The binder in this series covers a varied stretch of FAD synthase, the enzyme that converts FMN to FAD. The surface combines polar loops rich in histidine, exposed backbone groups that can form hydrogen bonds, and a patch of hydrophobic side chains.

The target sequence is: MTDGPSGRPTRVVAQGTFDVLHPGHVHYLEAAAAAGDELHVIVARAESVTHKPDPVLPGEQRRDAVAALEAVDHARLGHPSDFSVPIREIDPDVVVLGHDQHHDEDEIAGLLAAWGIDCRVERASGLEPTGKRLHSSSDIVERVLERRGESDRRPSLEAESDD

The starting design is an 82-residue minibinder: HELSEEEKKKYKKFQKTKKPKMQKKYAEFEEELERIEKLSGKEREKARKELEKRMKKARLADMKFQMANGEPFSIYNLFGFN

Predicted starting complex, target first:
């Protein structure tokens, strides 16, 4: 029990796309959970992803997979146009950034303060690559194509004579 | 949580016009990173740092513009590239 008798449990927010889950995602969410008592995860809607290609998996599926992780207490999809909506609804005590964020904690804290949210901003450590484990959704997708494309490759269908 | 009809219209316009342009911009950064990774030694490290600075600046500028204009955005643009 880590909160005072008159206060709420310490609420932590983490955010991400969480497409094809991998150990890096789990590490990040475990670090975020350790920063408080309740971990609330905001899963980005595909429509809101602007810095990389659209995720492979539907948003509800990604949200449900994240919600099933032991470290996660609550998972929800982000708002389609206003990220501050889910943040304000949660009213977090702590926000945990991913290890590879380039913005410093003060920049994020300033944005949150502009929304009326007074919270601590922390940064999760990175997961060091070990062995042959895959630690990005893109690597996983590539591995699937490599193994299933070779083992399940049908005869060439680009030429009509194959059928 | 329900969007007004005006907000729905603005959101659809963003999806059709600005979102693809932003995705293309960041895809071009990824292509440049691929070329940089083919360099070696100090040249590669210097190029990485310069590209990283440009990407951070682009993300911050996009966020500030979207906030100022009430456009859809994700704070994920602030969390990094993977």
């Amino acid at each position: 029990m880590t909160d005072g008798p008159s206060g709420r449990p310490t609420r932590v927010v983490a955010q991400g796309t969480f497409d094809v889950l991998h150990p890096g995602h789990v590490h990040y969410l475990e670090a975020a959970a350790a920063a408080g008592d309740e971990l609330h995860v905001i899963v980005a809607r595909a429509e809101s992803v602007t810095h990389k290609p659209d995720p492979v998996l539907p948003g509800e599926q990604r949200r449900d997979a994240v919600a099933a992780l032991e470290a996660v207490d609550h998972a929800r999809l982000g708002h389609p146009s206003d990220f501050s909506v889910p943040i304000r609804e949660i009213d977090p005590d702590v926000v945990v950034l991913g290890h590879d964020q380039h913005h410093d904690e003060d920049e994020i804290a300033g944005l949150l303060a502009a929304w009326g949210i007074d919270c601590r901003v922390e940064r999760a450590s990175g997961l060091e690559p070990t062995g042959k484990r895959l630690h990005s959704s893109s690597d996983i997708v590539e591995r699937v194509l490599e193994r299933r494309g070779e083992s399940d490759r049908r005869p060439s269908l680009e030429a009509e004579s194959d059928d | 949580h329900e969007l007004s009809e005006e907000e729905k219209k603005k959101y659809k316009k963003f999806q059709k016009t600005k979102k693809p342009k932003m995705q293309k911009k960041y895809a071009e950064f990824e292509e440049e990173l691929e070329r940089i990774e083919k360099l070696s030694g100090k040249e590669r490290e210097k190029a990485r740092k310069e590209l990283e600075k440009r990407m951070k600046k682009a993300r911050l500028a996009d966020m500030k513009f979207q906030m100022a204009n009430g456009e859809p955005f994700s704070i994920y643009n602030l969390f990094g590239f993977n």

Every structure and binding outcome here comes from prediction, and nothing has been measured.

The binder has two helices and a long C-terminal loop. Its first helix runs along target residues A46 to D54, its second meets target H102, H103 and L111, and its loop reaches target Q15, H51, F83 and Q101. Each candidate is made from the best design so far, called the parent, and is compared with it. Mutations always refer to the binder.

The first candidate is I75L/Y76E, and its predicted binding is improved. Both positions lie in the long loop. Leucine keeps the contacts with target Q15 and F83 and exchanges L111 for I42 and I87. At position 76, tyrosine rests against target K52, whereas glutamate forms a salt bridge with it and hydrogen-bonds to the side chain and backbone of target T17. A carboxylate plausibly suits this cluster of donors, although either mutation could account for the gain. Both are carried forward.

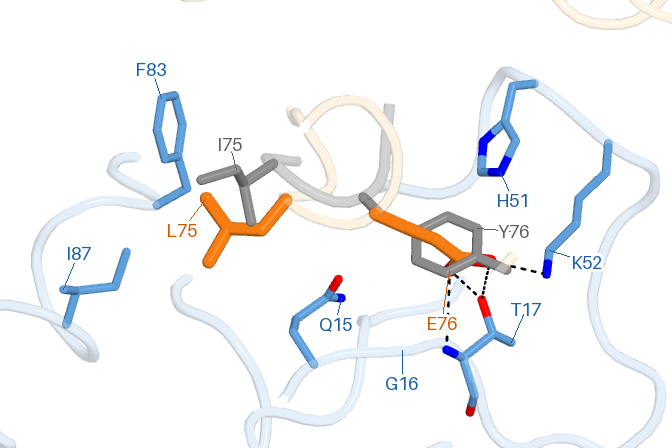
Y76E and I75L near target Q15, T17, K52, F83 and I87, with old side chains in gray, new ones in orange and target residues in blue. In every panel, a dashed line is a polar contact in that particular model; the text follows the consensus of the predictions, so the two can differ.

H1Y/Y11H outperforms its parent in silico. At the binder's N-terminus, histidine only grazes target E89. Tyrosine hydrogen-bonds to that glutamate and lies against target G78, H79, P80 and V85, putting both its hydroxyl and its ring to use. In the first helix, H11 keeps the old tyrosine's contacts with target P80 and S81. The contacts therefore point to position 1, without isolating it. This candidate becomes the parent.

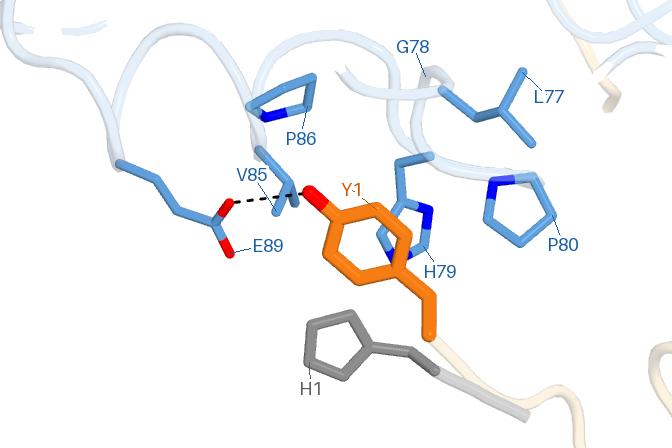
H1Y beside target G78, H79, P80, V85 and E89.

With Q23D/F81Y, predicted affinity is far lower. In the parent, Q23 on the first helix hydrogen-bonds to target D54 and to the backbone of V49 and K52, while binder F81 now sits among target H22, G24, H25 and Y28. The candidate cannot be placed reliably on the target, so its contacts are unknown. Aspartate is shorter, lacks glutamine's amide donor and may repel target D54, and the extra hydroxyl at position 81 may be hard to accommodate. The parent stays.

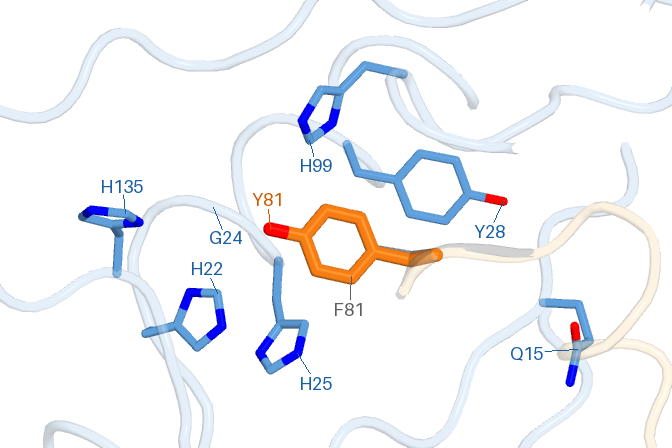
F81Y with target H22, G24, H25 and Y28.

Y1H/G80F ranks worse than the parent. Returning to histidine gives up tyrosine's packing and its hydrogen bond to target E89, leaving a faint contact with target H79. In the loop, the backbone of G80 hydrogen-bonds to target Q101, but phenylalanine there merely brushes target H51. Glycine can adopt backbone angles that are difficult for other residues, so the loop may need it here. Either loss could explain the result.

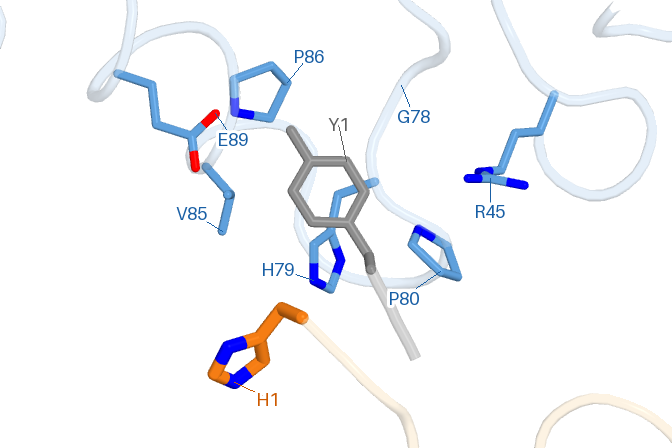
Y1H alongside target H79, P80, V85 and E89.

The pair Q23M/F73M is predicted to destabilize the complex. Methionine at position 23 touches target T50 and P53, but glutamine's hydrogen bonds are gone. In the loop, M73 still meets target F83, as the phenylalanine does. The lost polar network is the more visible cause: methionine is close to glutamine in size but cannot donate a side-chain hydrogen bond. Removing the ring at position 73 may also cost something.

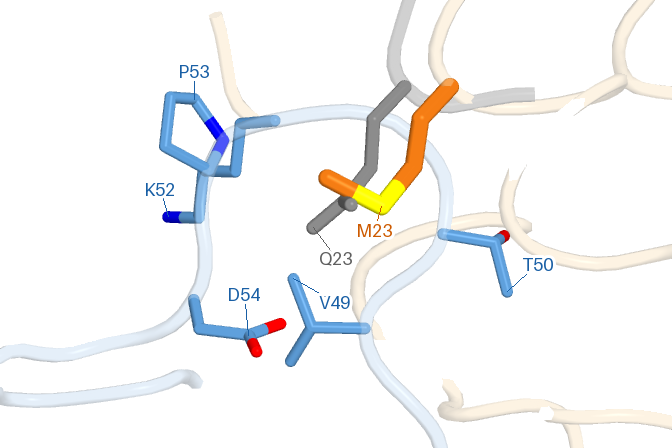
Q23M next to target V49, T50, K52, P53 and D54.

Predicted binding is sharply reduced for Y1F/Q66D. Phenylalanine keeps the packing against target H79, P80 and V85, but loses G78 and has no hydroxyl to offer E89. On the second helix, Q66 hardly reaches target T50, and aspartate makes no consistent contact. Binder K56 also loses its contact with target H103 and its salt bridge to E107. The missing hydroxyl may thus be only part of the story, with the new charge perhaps shifting how the second helix sits.

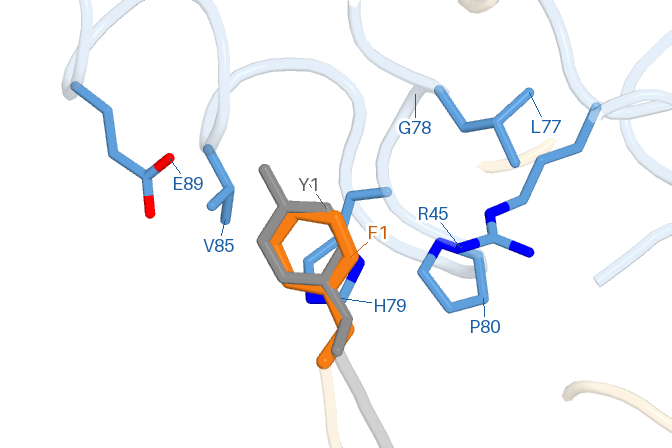
Y1F with target G78, H79, P80, V85 and E89.

Y1H/Y26K underperforms in silico by a wide margin. It removes the N-terminal tyrosine together with the first-helix tyrosine that leans on target H51, and no dependable binding arrangement emerges. Lysine offers a flexible, charged chain in place of a flat ring. Since Y1H/G80F suffers less, Y26K may add to the damage, though the two candidates have different second mutations and the comparison is indirect.

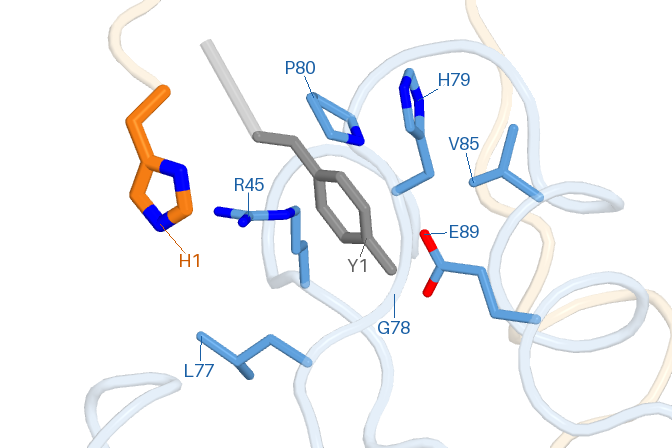
Y1H near target H79, P80, V85 and E89, with the candidate laid onto the parent's pose.

Next comes K19S/E76F, which ranks far worse. In the parent, K19 on the first helix forms a salt bridge with target D54 and a hydrogen bond to the backbone of A46, while binder E76 pairs with target K52. Serine is short and neutral, and phenylalanine's side chain can replace neither glutamate's charge nor its bonds to target T17. The modelled placement is uncertain, but removing two salt bridges at once is a reasonable explanation.

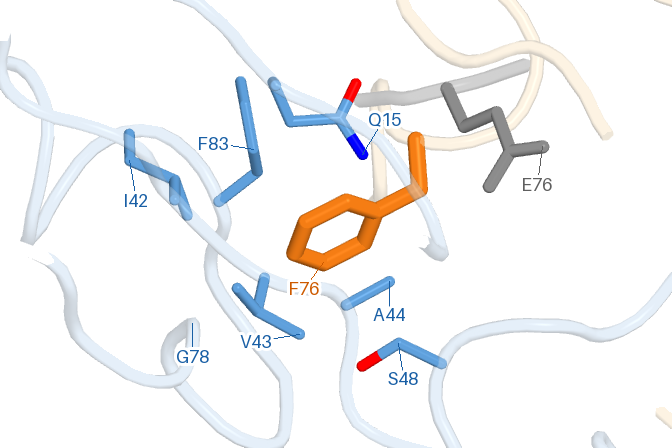
E76F shown with target Q15, I42, A44, S48 and F83.

For N77D/N82D, predicted affinity is lower. Both mutations turn an amide in the loop into an acid. D77 keeps the hydrogen bond to target H51 but loses the one to T50. D82 trades its bond to target H51 for backbone hydrogen bonds to H22 and H25 and a salt bridge with K52. Despite these additions, binder Y1, Q23 and R59 each lose a contact. Target K52 already pairs with binder E76 in the parent, so more negative charge nearby may bring competition and repulsion.

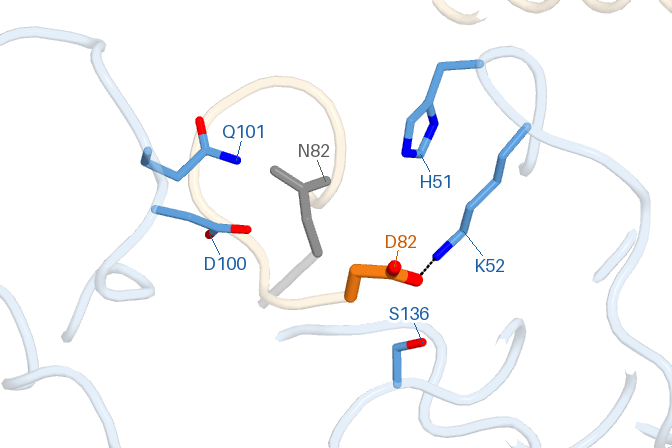
N82D near target H51, K52, D100 and Q101.

Q15F/F81A reduces predicted binding. The binder's Q15, on the first helix, hydrogen-bonds to the backbone of target E47, and phenylalanine retains only the packing there. Alanine at position 81 gives up the ring's contacts with target H22, G24, H25 and Y28 and just skims Q101. One mutation removes a polar link and the other a broad packing surface, and their shares of the loss cannot be separated.

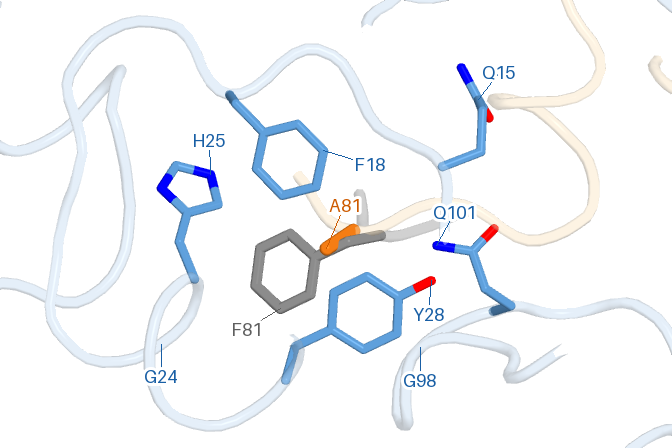
F81A with target G24, H25, Y28 and Q101.

K19Y/Y26S is predicted to destabilize the complex severely. Both sites are on the first helix. Tyrosine cannot reproduce lysine's salt bridge to target D54, and serine is probably too small to cover target H51 as binder Y26 does. With no trustworthy model of this complex, those explanations rest on the parent's contacts, although they agree with the earlier candidates carrying K19S and Y26K.

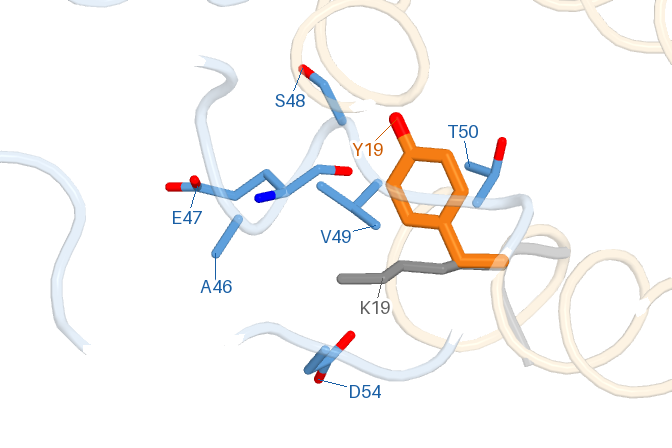
K19Y near target A46, E47, T50 and D54, with the candidate superimposed on the parent's pose.

Predicted affinity is much lower with K19L/E76M. Two charged side chains become hydrophobic, and the binder's position is again unresolved. Leucine and methionine retain considerable bulk, but neither can form the parent's salt bridges to target D54 and K52. Together with K19S/E76F, this suggests that filling the space is not enough and that at least one of these sites needs its polar chemistry.

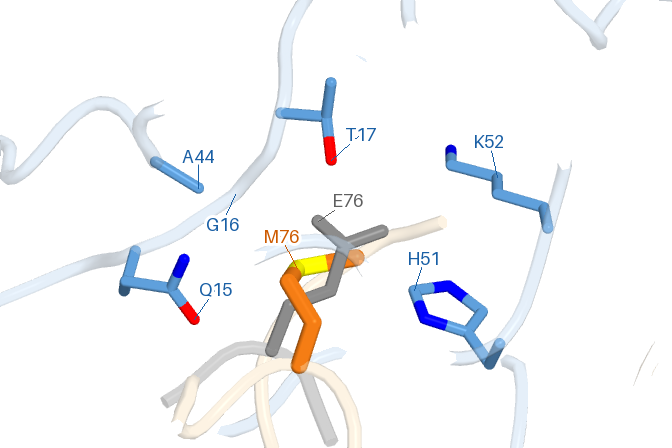
E76M beside target Q15, G16, T17, H51 and K52.

M67Q/E71L ranks better than the parent. Near the end of the second helix, glutamine keeps methionine's contact with target F83 and drops the one with W115. In the adjoining loop, E71 is at the fringe of target S81, and leucine is similarly peripheral to P80 and S81. Binder P72 gains a contact with target E47, while binder H11 loses one with target P80. These small shifts do not clearly explain the gain. Both mutations pass into the new parent.

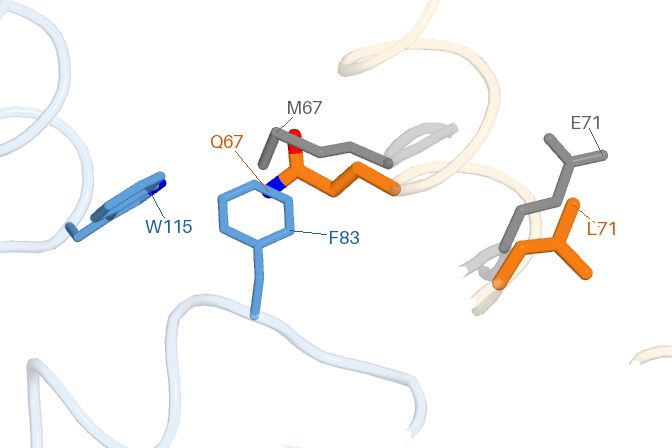
M67Q and E71L with target F83 and W115.

Against this parent, Q66Y/N77Y underperforms in silico. On the second helix, tyrosine turns a marginal contact with target T50 into real packing, and in the loop Y77 rests on target H51 as asparagine does. Meanwhile, binder M22 loses its contact with target T50, and binder Q23 loses its hydrogen bond to the backbone of target V49. The larger rings may crowd a target loop that the first helix already holds.

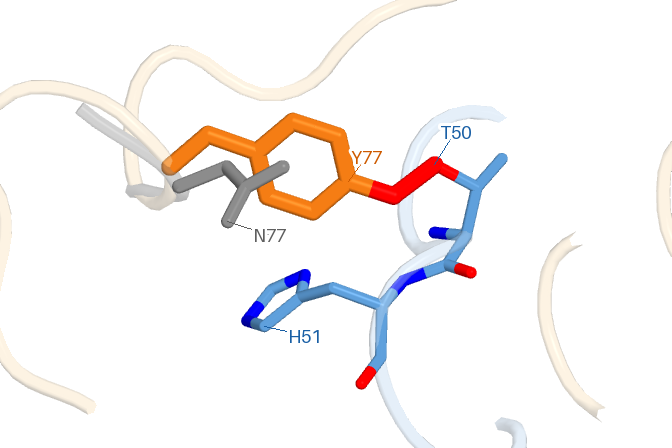
N77Y next to target T50 and H51.

Q67K/P72V brings a large reduction in predicted binding. Lysine leaves target F83 and scarcely reaches L111. In the loop, proline lies against target E47 and S48, whereas valine contacts D82 and W115 and makes backbone hydrogen bonds with target S81, D82 and F83. Binder M63 also loses target F83, and binder K56 loses target H103. Releasing proline's constraint, or putting a charge beside a hydrophobic patch, may rearrange the interface at a cost the new bonds do not repay.

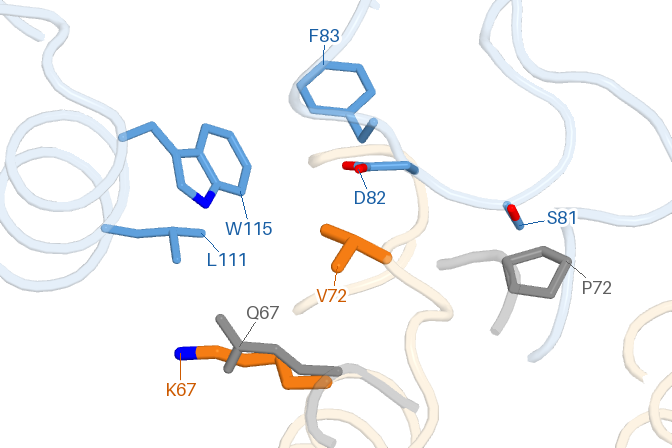
P72V and Q67K near target S81, D82, F83, L111 and W115, with the parent laid onto the candidate's pose.

Q23R/G70H has lower predicted affinity. Arginine preserves the hydrogen bonds to the backbone of target V49 and K52 and forms a salt bridge with D54, but loses glutamine's packing and backbone bond with target T50. Loop position 70 only grazes target S81 as either residue. Elsewhere, binder N77 gains hydrogen bonds, while binder S74, L75 and N77 each lose a contact. The longer arginine may fit less neatly, or the loop may miss its glycine. The parent is retained.

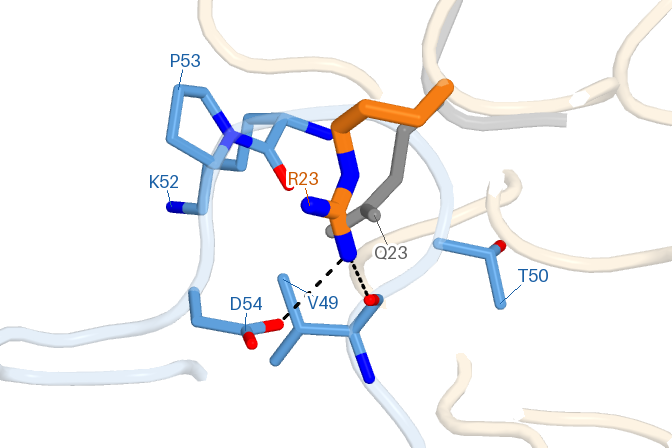
Q23R beside target V49, T50, K52, P53 and D54.

The best design overall is the M67Q/E71L candidate, which carries H1Y/Y11H/M67Q/E71L/I75L/Y76E relative to the start. It ranks far better than the starting design, and its interface is predicted with confidence.

Its sequence is: YELSEEEKKKHKKFQKTKKPKMQKKYAEFEEELERIEKLSGKEREKARKELEKRMKKARLADMKFQQANGLPFSLENLFGFN

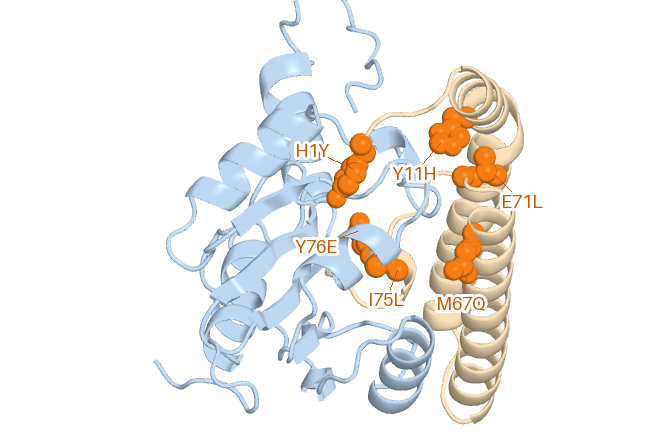
The final complex, with the target in pale blue, the binder in pale orange and the side chains that differ from the start as orange spheres.

For this target, the predictions favor a binder loop that combines hydrophobic packing with a well-placed acid. Binder L75 meets target F83, I87 and W115, binder F79 lies against target V95, L97 and I108, and binder F81 covers target H25 and Y28. Among them, E76 supplies a carboxylate to target T17 and K52. Along the first helix, the favored set is a positive K19 for target D54, a Q23 amide for the backbone of target V49 and K52, and an aromatic Y26 for target H51. At position 1, tyrosine offers both a ring for target P80 and V85 and a hydroxyl for E89.

Because the mutations come in pairs, each single-position preference remains an inference. The predictions argue against removing the charges at binder positions 19 and 76, replacing Q23, shrinking the aromatic anchors, or adding acids or bulky rings around target T50 and H51. They also favor keeping the binder's P72 and G80, which probably shape its loop, and a neutral residue at position 67 beside target F83.